An aspartate near the end of a helix, with an arginine just beyond it, marked the centre of the site on the target, an ArsR family transcriptional regulator from Pseudomonadota. The binder was an antibody Fv, numbered sequentially along each chain; its residues are labelled VH or VL. All structures and binding effects described here were computed, not measured.

Target: MSETIRHIVRRAILELLADIGGRHNDAELKLLLQPMGHRVSGREIRADLQQLCDERLVALEAVGGYLIAEITEDGRDCAEGNLVAPGVYRHRVMR

Starting design: VH: EVQLEQSGAELMKPGASVKISCKATGYTYTNLYIEWIKQRPGHSLEWIGEIKVRSGTTYYNEKVKGKVTFTADASSNTAYMQLSSLTSEDSAVYYCARGPGTFNYWGQGTTLTVSS VL: DIELTQSPATLSVTPGDSVSLSCRASQSIAELLHWYQQKSHESPRLLIKYADELESGIPSRFSGSGSGTDFTLSINSVETEDFGVYFCQQSIKLPLTFGGGTKLDIK

In the starting model, target D54 accepted hydrogen bonds from VL Y50, VL S91 and VH T102. Salt bridges joined VH E50 to target R56, VH K52 to target D74, VH R98 to target E55 and VL E31 to target R46. CDR-H1 lay along the target loop from L83 to P86. This design served as the first lead.

The first variant carried VH Y33K, replacing a tyrosine that rested against target R56 and hydrogen-bonded to target D74. The modelled interaction got weaker. The lysine only grazed target D54, E55 and R56, and CDR-H1 lost contacts around target V84. New contacts elsewhere apparently did not compensate.

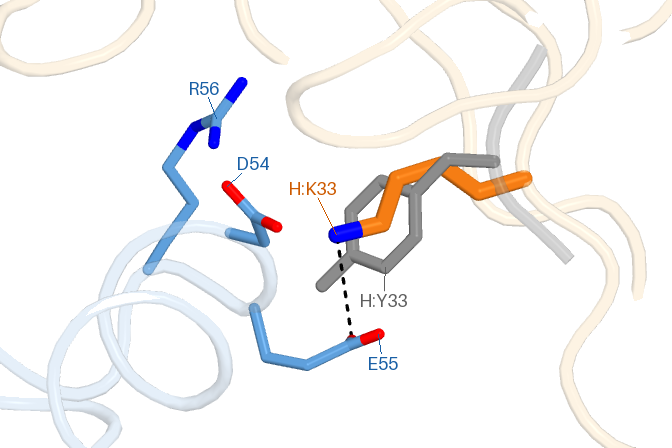
VH Y33K near target D54, E55 and R56, with the old binder laid onto the new pose, the old side chain gray, the new one orange and target residues blue. Here and below, any dashes link polar atoms that lie close in one sampled model; some don't hold up in repeat predictions, and the text doesn't count them.

VH T30G and VH E50Y were tried together. The threonine had hydrogen-bonded to the backbone of target V84, and the glutamate had paired with target R56. The combination was predicted to be very harmful, and no reliable pose emerged. Losing either polar contact, or fitting in a bulky ring, could have been responsible.

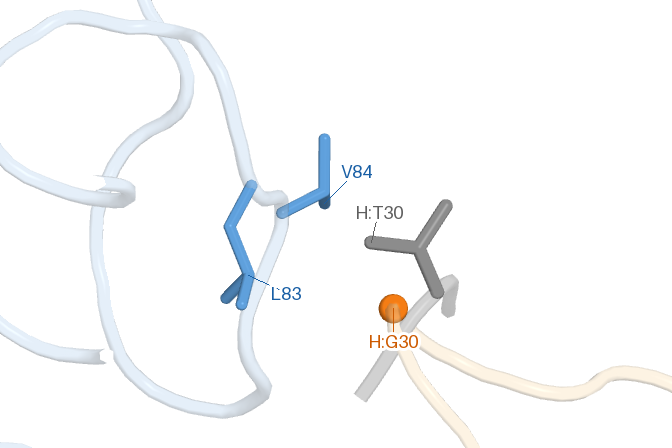
VH T30G beside target L83 and V84, laid onto the earlier pose.

Next, VH Y33I replaced the tyrosine contacting target R56 and D74, while VL I92V shortened a side chain that brushed target C53, L60 and A62. These substitutions were expected to hurt badly. The binder could not be placed with confidence. Isoleucine cannot supply the tyrosine's hydrogen bond, though its effect was not isolated.

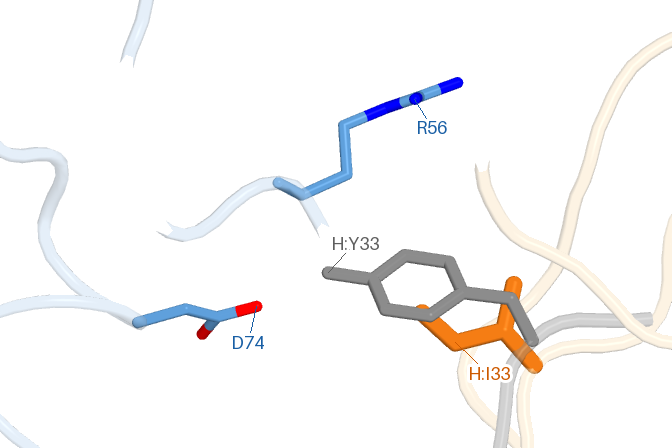
VH Y33I beside target R56 and D74, laid onto the earlier pose.

The same tyrosine was exchanged in VH Y33R, alongside VL L32M, whose leucine lay against target Q50 and C53. The modelled interaction got stronger, and this variant became the current lead. The arginine formed a salt bridge with target D74 and packed against target R56 despite their like charges. The methionine kept the leucine's contacts and added target D54. The broad reach of the guanidinium group or the flexibility of methionine may have improved the fit.

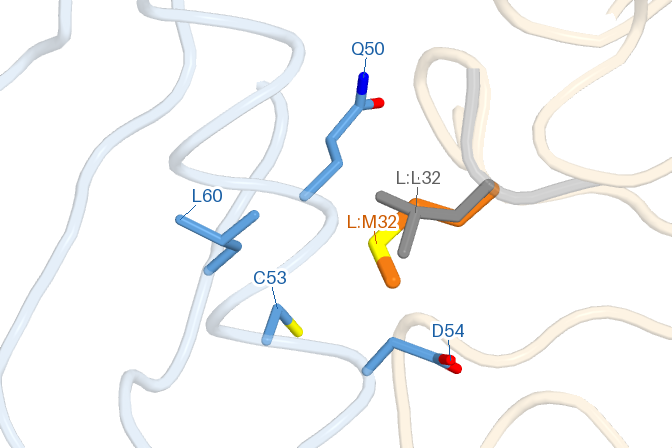
VL L32M among target Q50, C53, D54 and L60.

On that background, VH S55Y changed a residue with no steady target contact, and VH R98N removed an arginine that by then only skimmed target E55. The pair was predicted to be helpful and was carried forward. Neither new residue held a contact, so the benefit was probably indirect. Among other shifts, VH R33 traded its bridge to target D74 for a hydrogen bond to the backbone of target D54, and VL D52 paired with target R43.

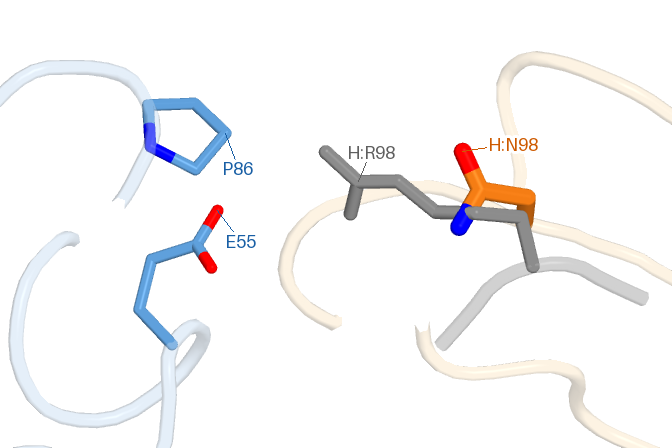
VH R98N near target E55 and P86.

VH E50D shortened the acid paired with target R56, and VL A30V enlarged the residue touching target L67. Predicted binding weakened relative to the current lead. Both contacts survived, leaving the result without a clear explanation.

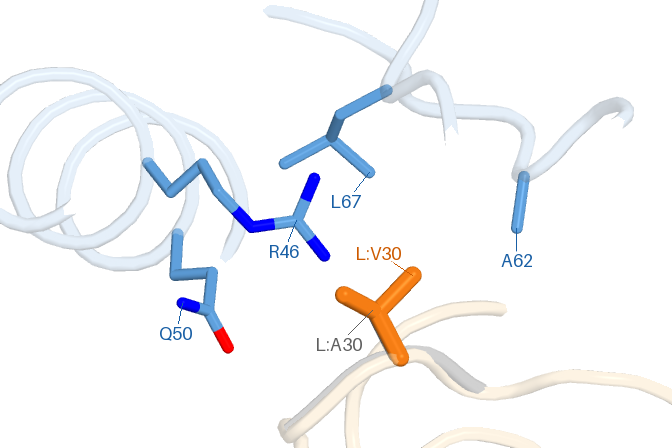
VL A30V with target R46, Q50, A62 and L67.

Another variant combined VH G101W, at a glycine lightly touching target D54, with VL Y50R, at a tyrosine that covered target Q50 and D54 and hydrogen-bonded to the latter. The modelled interaction became far weaker, with no dependable pose. Tryptophan may have crowded the loop, or arginine may have been a poor substitute for the ring, despite a charge complementary to the aspartate.

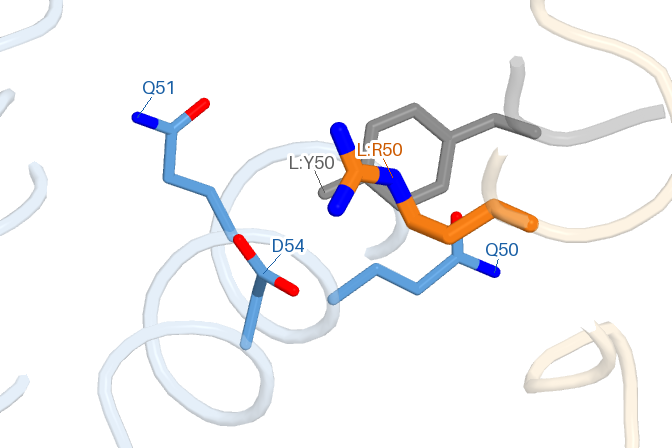
VL Y50R beside target Q50, Q51 and D54.

The single substitution VH P100N replaced a CDR-H3 proline in marginal contact with target D54 and E55. It was predicted to be very harmful. No trustworthy pose remained to inspect, but because the proline touched so little, asparagine may have acted by favoring a different loop shape.

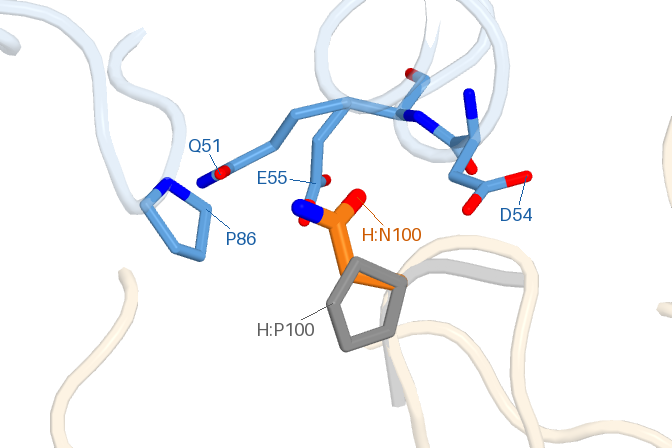
VH P100N near target Q51, D54, E55 and P86, laid onto the earlier pose.

VL E31Q neutralized the glutamate that bridged to target R46 and hydrogen-bonded to target Q50, while VL Y50S removed the ring over target Q50 and D54. Together they were expected to hurt severely. The pose became uncertain, plausibly because glutamine cannot form a salt bridge and serine lacks the reach and surface of tyrosine.

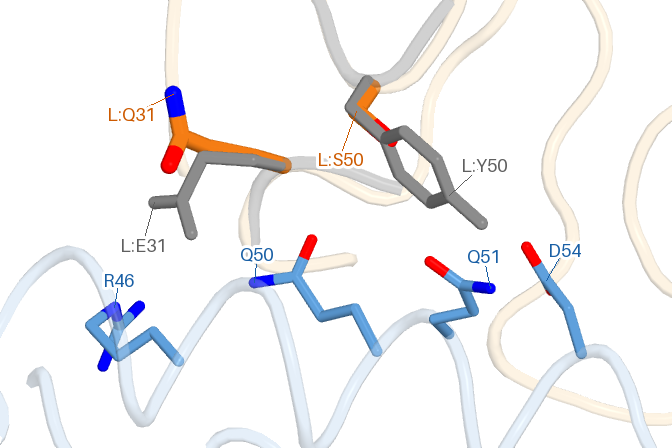
VL Y50S and VL E31Q with target R46, Q50, Q51 and D54, laid onto the earlier pose.

VH E50Y and VL E31H replaced the acidic partners of target R56 and R46, respectively. Predicted binding fell sharply, and the complex had no well-defined arrangement. A likely reason was that neither new side chain offered the arginines a negative charge.

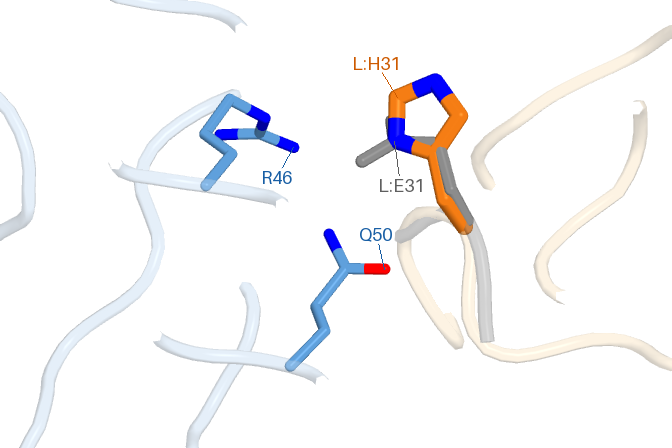
VL E31H beside target R46 and Q50, laid onto the earlier pose.

VL M32S trimmed the side chain lying on target Q50 and C53, and VL S91I removed a hydroxyl bonded to target D54. This variant was predicted to be much worse than the current lead and gave no convincing pose. Serine may have left a gap, or isoleucine may have pressed a nonpolar group against the aspartate.

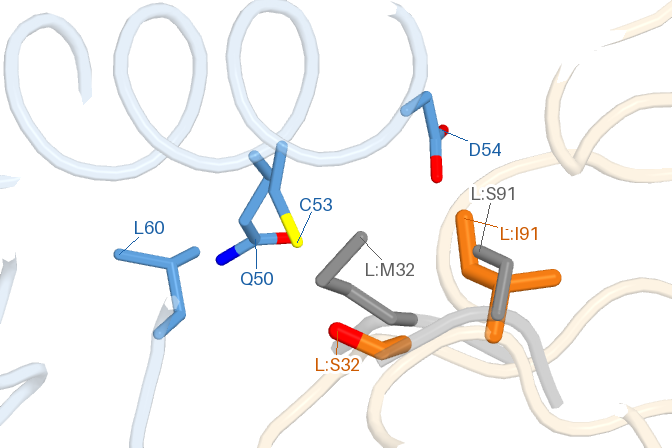
VL M32S and VL S91I with target Q50, C53, D54 and L60, laid onto the earlier pose.

With VL E31K and VL D52K, the charges paired with target R46 and R43 were reversed. The modelled interaction weakened greatly. No pose could be assigned reliably, but repulsion between the lysines and the target's arginines was a reasonable inference.

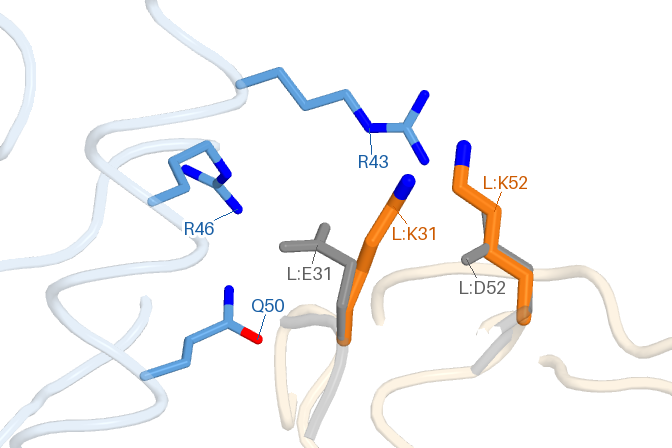
VL E31K and VL D52K near target R43, R46 and Q50, laid onto the earlier pose.

VH Y29S removed a ring resting on target P86, and VH E35Q neutralized an acid at the fringe of target R56. The pair was predicted to be harmless but brought no clear gain, so it was not kept. Neither new residue made a steady contact. VH R33 left target R56 for a salt bridge with target E55, which perhaps offset the losses.

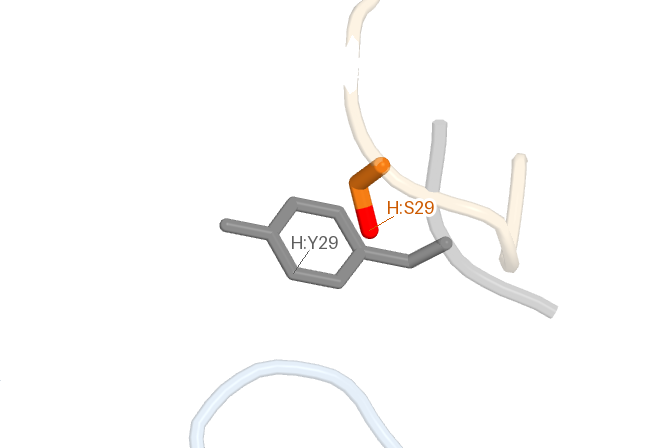
VH Y29S, with the old binder laid onto the new pose and no target residue close enough to draw.

VH T102S took a methyl group from a threonine that no longer contacted the target consistently. It was expected to help and became part of the current lead. The serine made no steady contact either, while VL Y50 lost its packing on target Q50 and VL D52 its bridge to target R43. The contacts did not explain the gain.

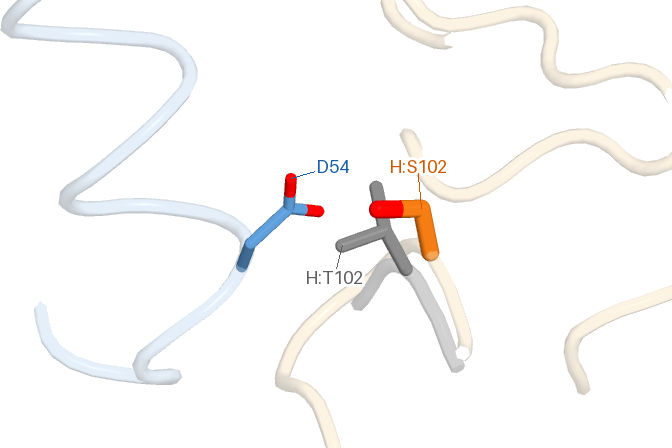
VH T102S near target D54.

VH N31S shortened a residue lying against target P86, and VL L96R replaced a leucine just touching target R56. The modelled interaction got weaker. The serine merely brushed target V84, and the new arginine stood close to target R56, from which VH R33 shifted toward target E55. Lost packing and charge repulsion were both plausible causes.

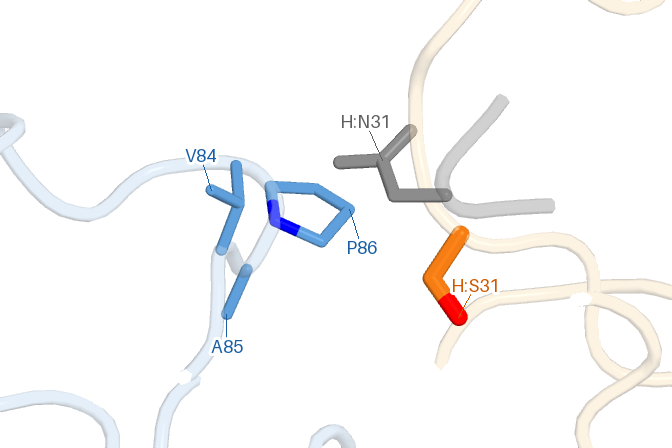
VH N31S beside target V84, A85 and P86.

In CDR-H3, VH G99L changed a glycine without steady target contact, and VH P100S replaced the proline then grazing target Q51, D54 and E55. The substitutions were predicted to be helpful and were retained. The serine hydrogen-bonded to target E55, the leucine lightly met target D54, and VH Y29 settled onto target V84, A85 and P86, although VH N31 and VL L94 lost some packing. Proline was thus dispensable in this setting. The contrast with asparagine could reflect serine's smaller size, its hydrogen bond or its altered neighbors.

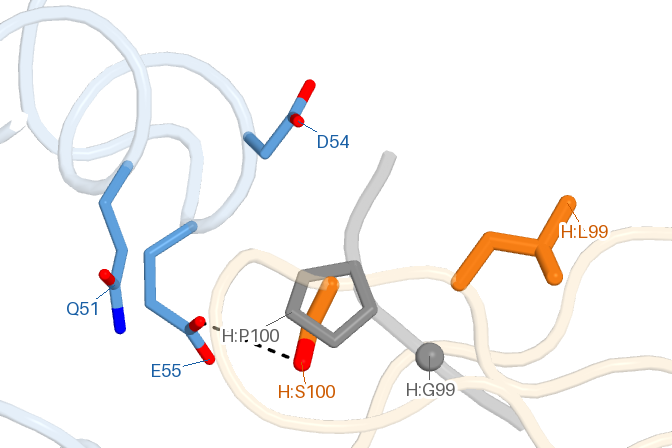
VH P100S and VH G99L with target Q51, D54 and E55.

This variant was the best overall, with a confidently modelled interface and far better predicted binding than the start. It carried VH Y33R, S55Y, R98N, G99L, P100S and T102S, together with VL L32M.

Final design: VH: EVQLEQSGAELMKPGASVKISCKATGYTYTNLRIEWIKQRPGHSLEWIGEIKVRYGTTYYNEKVKGKVTFTADASSNTAYMQLSSLTSEDSAVYYCANLSGSFNYWGQGTTLTVSS VL: DIELTQSPATLSVTPGDSVSLSCRASQSIAEMLHWYQQKSHESPRLLIKYADELESGIPSRFSGSGSGTDFTLSINSVETEDFGVYFCQQSIKLPLTFGGGTKLDIK

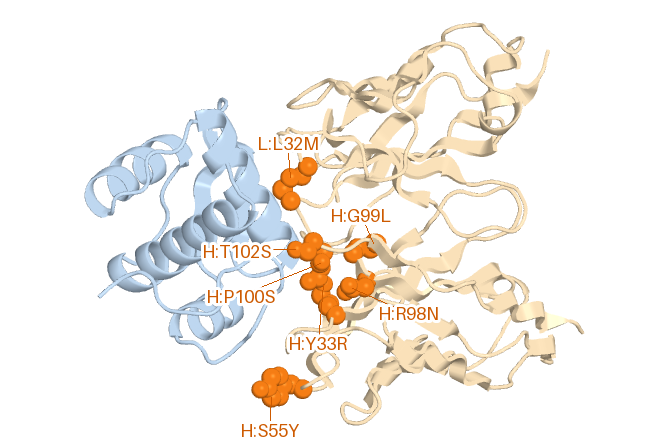
The whole final complex, with the target pale blue, the binder pale orange and side chains that differ from the start as orange spheres.

The predictions favored a binder that surrounded target D54 with hydrogen-bond donors: VL Y50 and VL S91, with VH R33 reaching its backbone. They also favored complementary charges, with glutamates at VH 50 and VL 31 facing target R56 and R46, and lysine at VH 52 facing target D74. VL M32 supplied nonpolar packing on target Q50 and C53. In the final CDR-H3, small polar serines at VH 100 and 102 bonded to target E55 and Q51, while CDR-H1 covered the target loop around V84, though the ring of VH Y29 had earlier appeared replaceable.

The predictions argued against lysine at VH 33 and asparagine at VH 100. Less directly, because the substitutions came in pairs, they disfavored removing the glutamates at VH 50 and VL 31, adding positive charge at VL 31, 52 or 96, and replacing the hydroxyl-bearing residues or the VH 101 glycine around target D54.